The site on this target, a thioesterase superfamily protein from Pseudomonadota, poses a mixed chemical problem. Exposed backbone and small nonpolar side chains lie among charges of both signs, across helices, strands and loops, and a binder has to accommodate them all at once. Here the binder is a nanobody (VHH), numbered sequentially along its chain rather than by an antibody scheme. All structures and outcomes are computed, and none has been confirmed by experiment.

Target: MTKALTARRQDFRFLTQIQTRWSDNDMFGHINNVEYYRFFEMIVVEFLRGPCAMDLLNAQVVAFAAESLCRFRRPLSWPNPVSGGLKVESLGTSSVRYTIALFDDSSDEAAAEGHWVHVFVDRHNQRPTPIPALIRQVFQQHLG

Starting nanobody: EVQLVESGGGLVQAGGSLRLSCVASGITDGLERMAWYRQPPGNERDWVATILGDRTNYADSVKGRFTVSRDNAKNTLYLQMNSLEPEDTATYYCWDVTRVIWGQGTLVTVSS

In silico complex, binder last:
């Protein structure tokens, strides 16, 4: 089955608010497409800092972005509230793919959705390394 | 051996408050990386709050109502829960991120 379904707020166990700014809007009054990728990264960072309890500044194993994609379904605008949902789509030895969606207050259907890929690497030598066991446990709890 | 023991759970009416404690034994280096999770009846475990050094993070559902803190002199992690709602009913667990251990949990029941 290849039917494209719009992600819904209820599909995501991790939801967080995104703080937007006046300058996120383009001249048409809608949040600029490039800012959606910033929101994706913000959601991933909040997930790592909160549920995963990762010390981003001091960790010996860090996460590098390898890929992201965003599908734009309808516009978002400052100052309307924006929230982001995250779940784990797939999980490798050193890599993780998150499914991410953005919402406003007007609908439980996503305004934008896509994915973000992290590869975990040793901070010192920057080679791929296994996802730390603690973080892997949290990722497994959020598989969807 | 390191053990975590939660306490302070009980029955409380909506709008009320509780303070949960998580006492760690066998620790000499403090509770720097800790979290609270909860498991509502018949549901999966949900993240509540994280304390990492001096920084705290909260799930949106509890932000402004719950406060996590620690007292390293007593090897104790706290969760102050205010303005409790029936949806907060769950077994609450503390989690020591550094040592990869969970407590056994304390039940909180919020009645309407």
């Amino acid at each position: 089955m290849t039917k494209a379904l719009t992600a819904r707020r209820q599909d995501f166990r991790f939801l967080t608010q995104i703080q937007t700014r006046w300058s996120d809007n383009d001249m048409f009054g809608h949040i600029n497409n490039v800012e959606y990728y910033r929101f994706f990264e913000m959601i991933v960072v909040e997930f790592l800092r909160g549920p995963c309890a990762m010390d981003l500044l001091n960790a010996q194993v860090v996460a590098f972005a390898a890929e992201s994609l965003c599908r734009f379904r309808r516009p978002l605008s400052w100052p309307n509230p924006v929230s982001g949902g995250l779940k784990v789509e797939s999980l490798g030895t050193s890599s993780v793919r998150y499914t991410i969606a953005l919402f406003d207050d007007s609908s439980d259907e996503a305004a934008a959705e896509g994915h973000w890929v992290h590869v975990f690497v040793d901070r010192h030598n920057q080679r791929p390394t296994p996802i730390p066991a603690l973080i892997r446990q949290v990722f497994q709890q959020h598989l969807g | 051996e390191v053990q975590l023991v939660e306490s302070g759970g009980g029955l409380v009416q909506a709008g009320g408050s509780l303070r949960l404690s998580c006492v760690a034994s066998g620790i000499t280096d403090g509770l720097e990386r800790m979290a609270w999770y909860r498991q509502p009846p018949g549901n999966e475990r949900d993240w509540v709050a994280t304390i990492l050094g001096d920084r705290t993070n909260y799930a949106d559902s509890v932000k402004g109502r719950f406060t996590v803190s620690r007292d390293n002199a007593k090897n104790t992690l706290y969760l102050q829960m205010n303005s409790l709602e029936p949806e907060d009913t769950a077994t609450y667990y503390c989690w020591d991120v550094t040592r990869v251990i969970w407590g056994q949990g304390t039940l909180v029941t919020v009645s309407s």

The first candidate carries R33S, in CDR1, and its predicted affinity decreases. In the starting design, binder R33 hydrogen bonds to the backbone of target A53, in a loop. Serine is probably too short to reach it, although the variant's placement is too uncertain to confirm this.

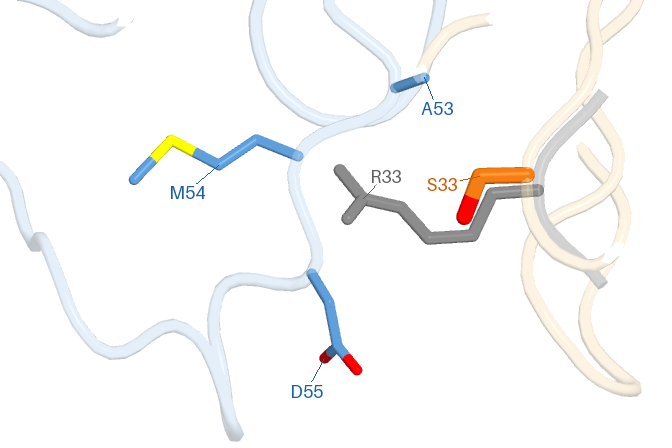
R33S near target A53, M54 and D55, with the old side chain gray, the new one orange and target residues blue. In every panel, a dashed line is a polar contact in that particular model; the text goes by what most predictions agree on, which may be fewer bonds.

With L52W, in CDR2, the candidate is probably a weaker binder than the starting design. Binder L52 only grazes the target loop of A53, M54 and D55. The much larger indole may be hard to accommodate, but no reliable complex emerges to show a clash.

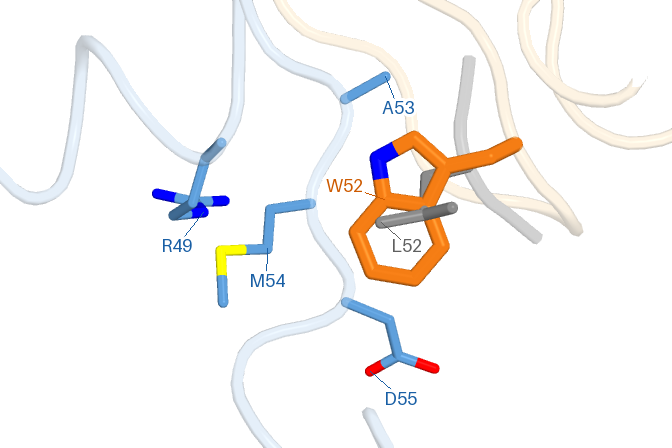
L52W beside target R49, A53, M54 and D55.

The T50Q candidate, also altered in CDR2, is predicted to bind far worse. Binder T50 hydrogen bonds to the backbone of target G50 and rests against G50 and A53, whereas the variant cannot be placed with confidence. So close an approach to the backbone plausibly suits compact threonine better than long, flexible glutamine.

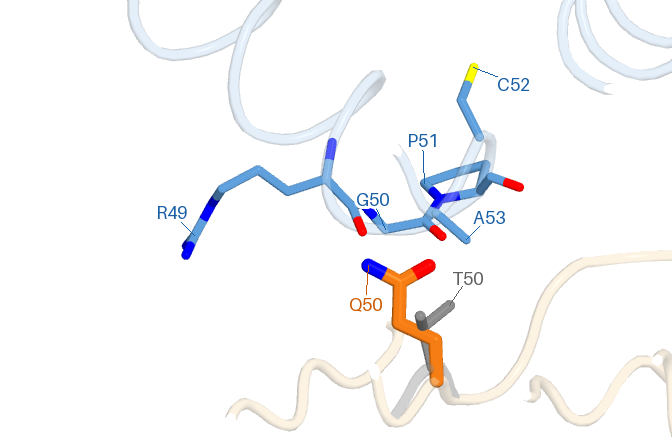
T50Q, laid onto the earlier design's pose, with target R49 through A53.

After the paired CDR2 mutations L52F and N57I, modelled binding moves upward. Both original residues make only marginal contact. F52 now lies against target D55, and I57 against target R49 and G50, while binder E44 loses its salt bridge to target R13. Added packing may outweigh that loss, but neither mutation can be credited alone. Both are kept in the best design so far.

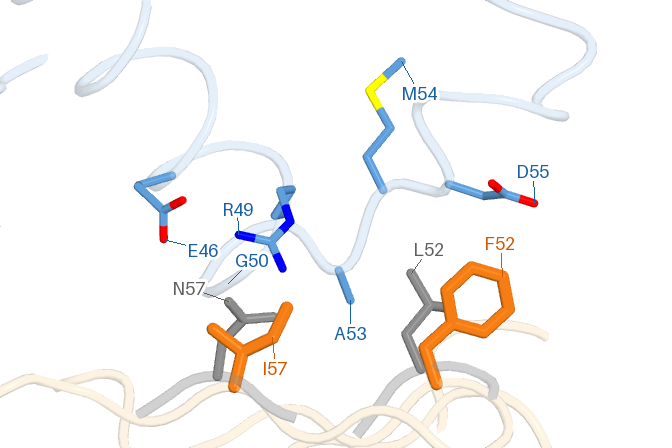
L52F and N57I with target E46, R49, G50, A53, M54 and D55.

The R55Q candidate, in CDR2, is expected to bind as well as the best design so far. Binder R55 sits near the like charge of target R49, and glutamine replaces that repulsion with a hydrogen bond. Binder E44, however, stops packing against target R13. The exchange brings no net gain and is not adopted.

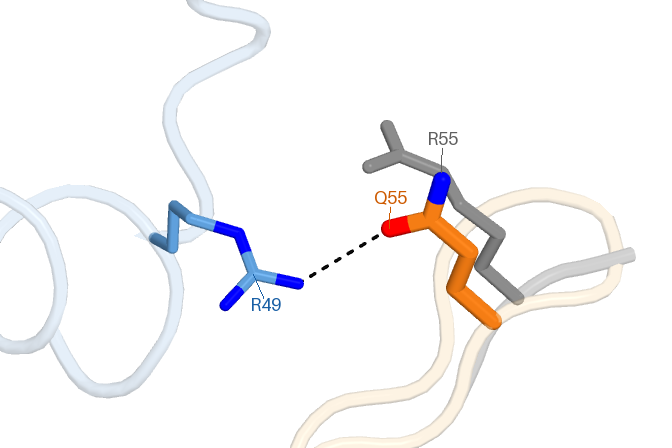
R55Q next to target R49.

When R33K in CDR1 is combined with V100P in CDR3, predicted affinity falls. Binder R33 by now only brushes the target loop, and lysine makes no lasting contact. P100 retains valine's contact with target L134, but binder V97 loses its own. Proline may distort CDR3, although the two mutations cannot be separated.

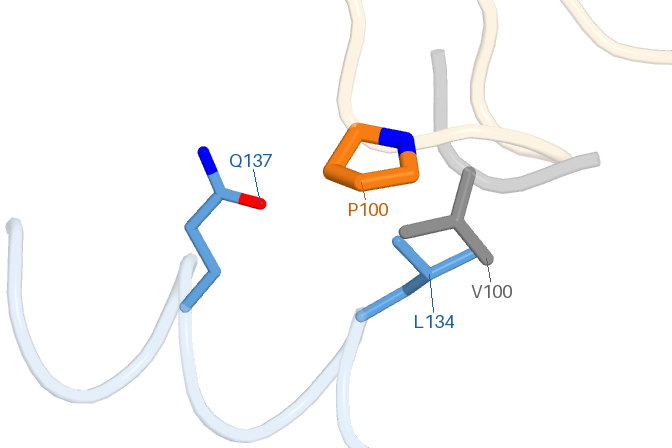
V100P with target L134 and Q137.

With F52Y in CDR2 and W95F in CDR3, the candidate is probably the weaker binder. Y52 loses phenylalanine's contact with target D55. Binder W95 covers the nonpolar target residues L134 and V138, whereas the smaller F95 meets polar Q137 instead. A new contact between binder W102 and target Q141 apparently does not compensate, and either mutation could be responsible.

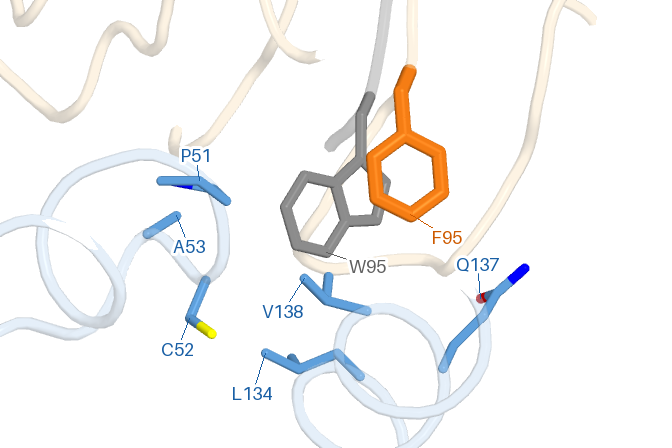
W95F with target P51, C52, A53, L134, Q137 and V138.

The candidate pairing F52D with R55L, both in CDR2, binds far worse in the prediction. It gives up the ring lying against target D55 and the positive charge near target R49, and no dependable pose remains. Setting one aspartate beside another could be repulsive, but the leucine may contribute too.

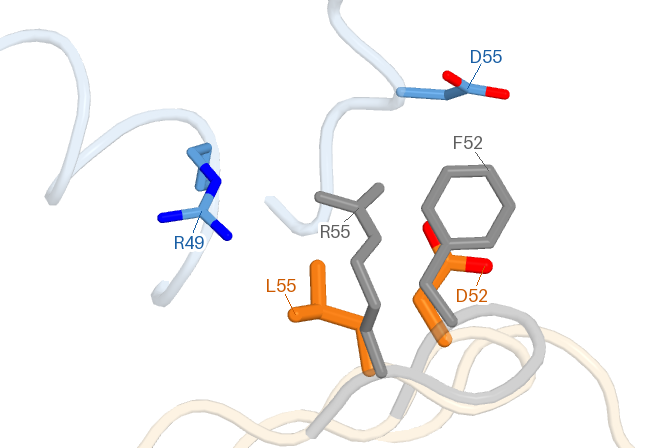
F52D and R55L with target R49 and D55.

After R55G, modelled binding moves neither up nor down. Glycine removes the like charge near target R49 and makes no stable contact. Binder E44 trades packing for a salt bridge with target R13, and binder F52 leaves target D55. The arginine seems dispensable in this pose, but with nothing gained it stays.

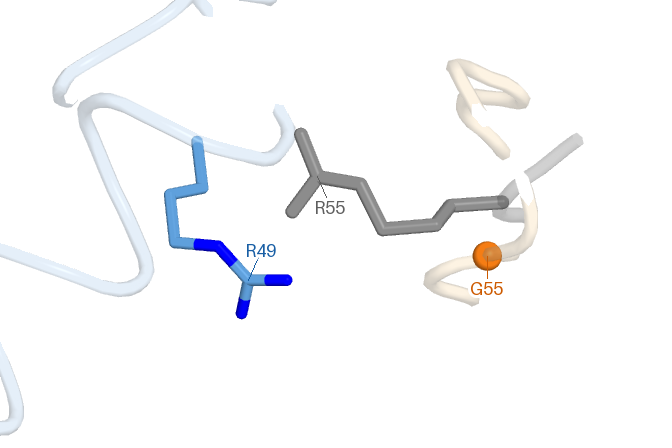
R55G next to target R49.

The I57P candidate is expected to be a worse binder than the best design so far. Isoleucine touches target R49 and G50, and proline keeps only G50. Proline also lacks a backbone NH and restricts the chain, which may disturb CDR2.

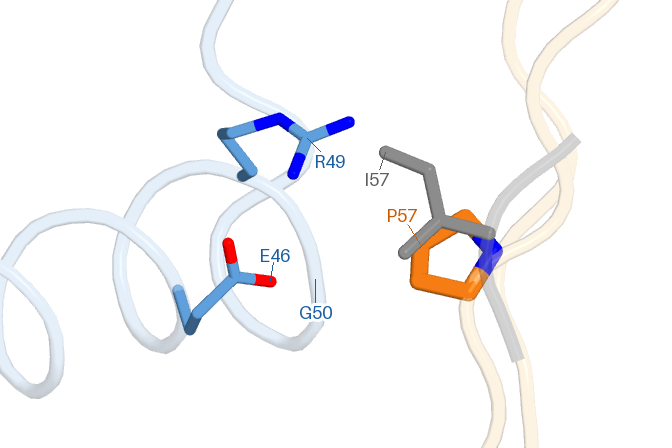
I57P with target E46, R49 and G50.

With I57L, predicted affinity is maintained. Leucine reproduces isoleucine's contacts with target R49 and G50, suggesting that these two nonpolar shapes serve equally here. Isoleucine is retained.

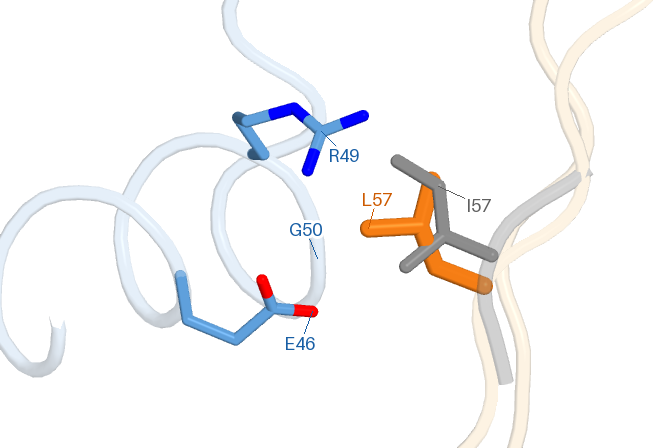
I57L with target E46, R49 and G50.

The R55Y candidate is probably a much weaker binder. Tyrosine removes the like charge near target R49, yet the complex can no longer be modelled reliably. Since glutamine and glycine are tolerated, the rigid, bulky ring is a likelier cause than the loss of charge.

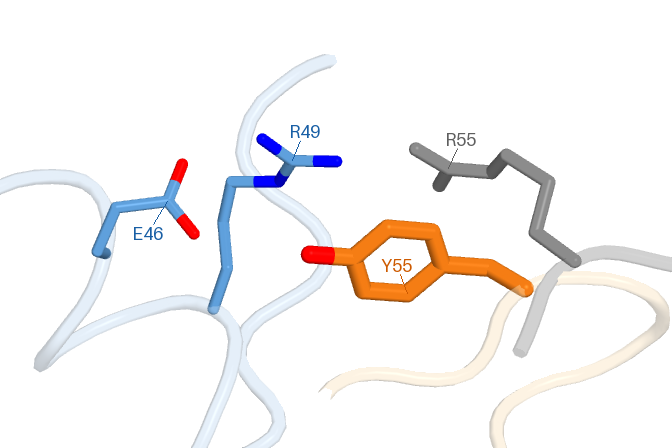
R55Y with target E46 and R49.

The W95S candidate is computed to bind worse. The binder's tryptophan spans L134 and V138 on a target helix, and serine holds no steady contact. Made alone, this mutation suggests that covering the patch takes a large nonpolar side chain.

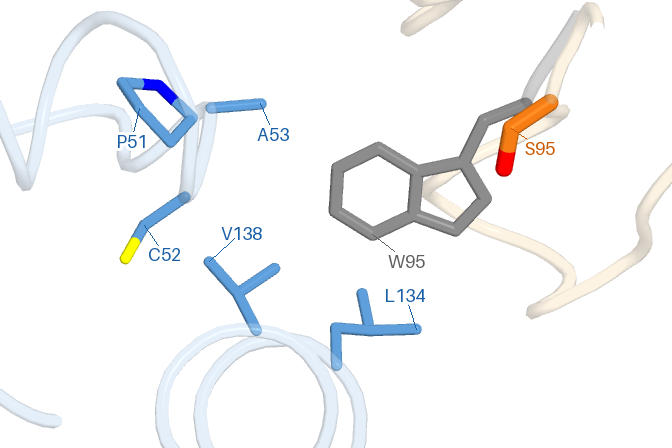
W95S with target P51, C52, A53, L134 and V138.

After F52R, modelled binding moves downward. Arginine still lies against target D55, as phenylalanine does, and adds a salt bridge to it. The contacts do not explain the decline, though an exposed ion pair often gains little once the cost of shedding water is paid.

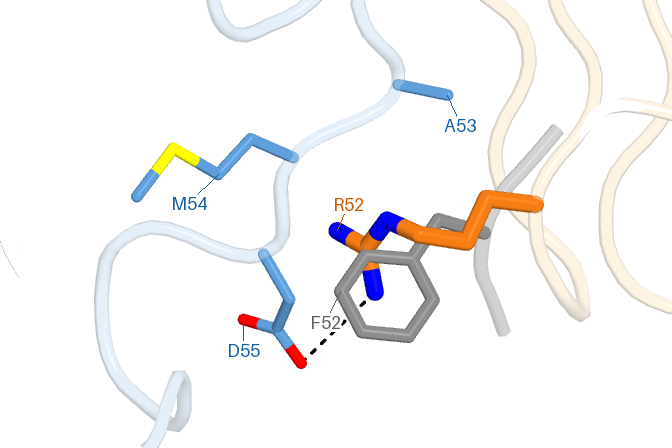
F52R with target A53, M54 and D55.

The R33F candidate is expected to be a better binder than the best design so far. Where arginine only skims the target loop, phenylalanine packs against target A53 and L134, and the pose shifts. Binder F52 now reaches target A53, binder R55 hydrogen bonds to the A53 backbone, and binder E44 regains its salt bridge to target R13. In exchange, binder Y37 loses its hydrogen bond to the target P51 backbone, and binder R45 and D46 lose their polar links to R13. Burying nonpolar surface plausibly drives the gain, although much changes at once. R33F is carried forward.

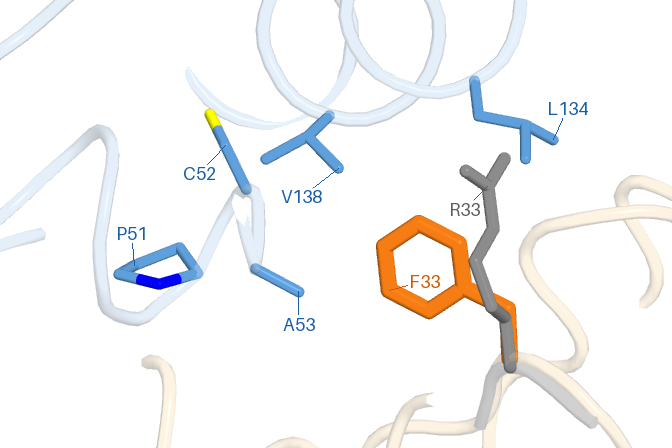
R33F, with the old binder laid onto the new pose, near target P51, C52, A53, L134 and V138.

With I57T, predicted affinity increases greatly. In the shifted pose, isoleucine rests against target G50 and A53. Threonine keeps the G50 contact and adds a hydrogen bond to its backbone, while the salt bridge from binder E44 to target R13 is lost again. Threonine is branched like isoleucine, so it can probably pack closely while its hydroxyl satisfies an exposed backbone group. The mutation joins the best design so far.

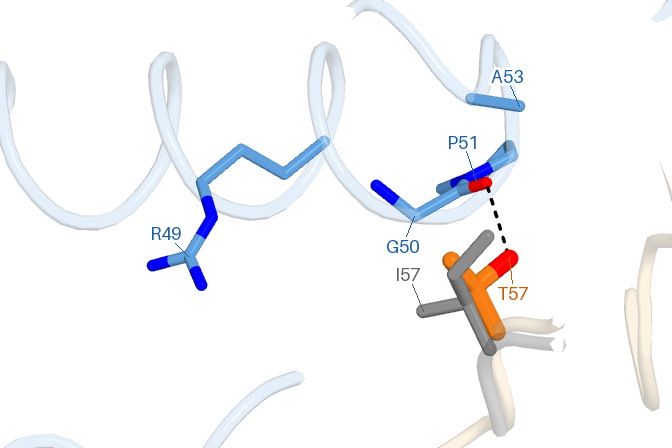
I57T with target R49, G50, P51 and A53.

With F33W in CDR1 and T98R in CDR3, the candidate is probably the weaker binder. Both positions keep their contact with target L134, and W33 also reaches target C52 and A53. The contacts leave the decline unexplained. Crowding by the indole, or a charge beside the nonpolar patch, could each be at fault.

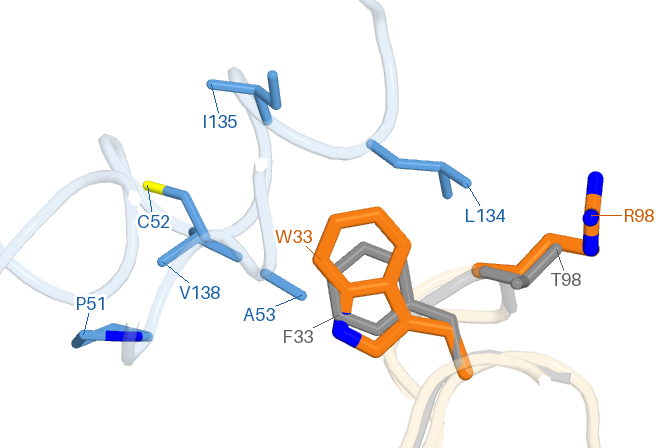
F33W and T98R with target P51, C52, A53, L134, I135 and V138.

The best design overall carries R33F, L52F and N57T, and is predicted to bind far better than the starting nanobody, with a confidently modelled interface.

Final nanobody: EVQLVESGGGLVQAGGSLRLSCVASGITDGLEFMAWYRQPPGNERDWVATIFGDRTTYADSVKGRFTVSRDNAKNTLYLQMNSLEPEDTATYYCWDVTRVIWGQGTLVTVSS

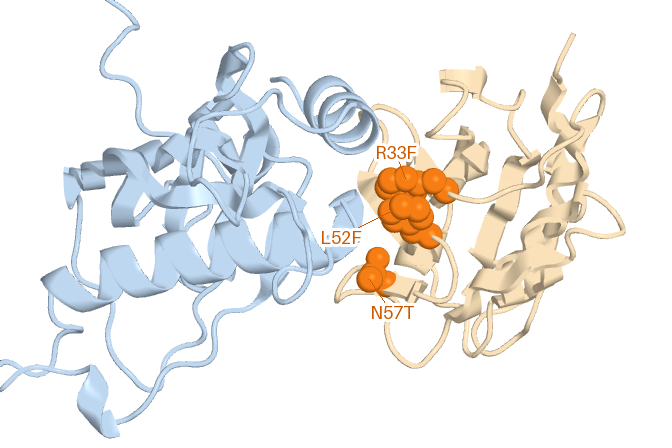
The final complex, with the target pale blue, the binder pale orange and side chains that differ from the start as orange spheres.

For this target, the predictions favor nonpolar cover over A53, L134 and V138, together with a small hydrogen-bonding side chain at the G50 backbone. Binder F33, F52 and W95 supply the cover and T57 the hydrogen bond, with T98 also resting on target L134. In the final pose, binder R55 forms a salt bridge with target D55, although that position tolerates glutamine or glycine in the earlier pose. The framework, unchanged throughout, completes the interface. Its W47 lies on target F14, G50 and P51, D46 pairs with target R13, D60 hydrogen bonds to target T16 and Q17, and Y37 and W102 meet target Q141.

On the binder, the predictions disfavor serine at 33 or 95, glutamine at 50, tryptophan or arginine at 52, tyrosine at 55 and proline at 57. They also caution against assuming that an added salt bridge or a larger ring will help, since the shape and placement of a side chain appear to matter more than the number of contacts it makes.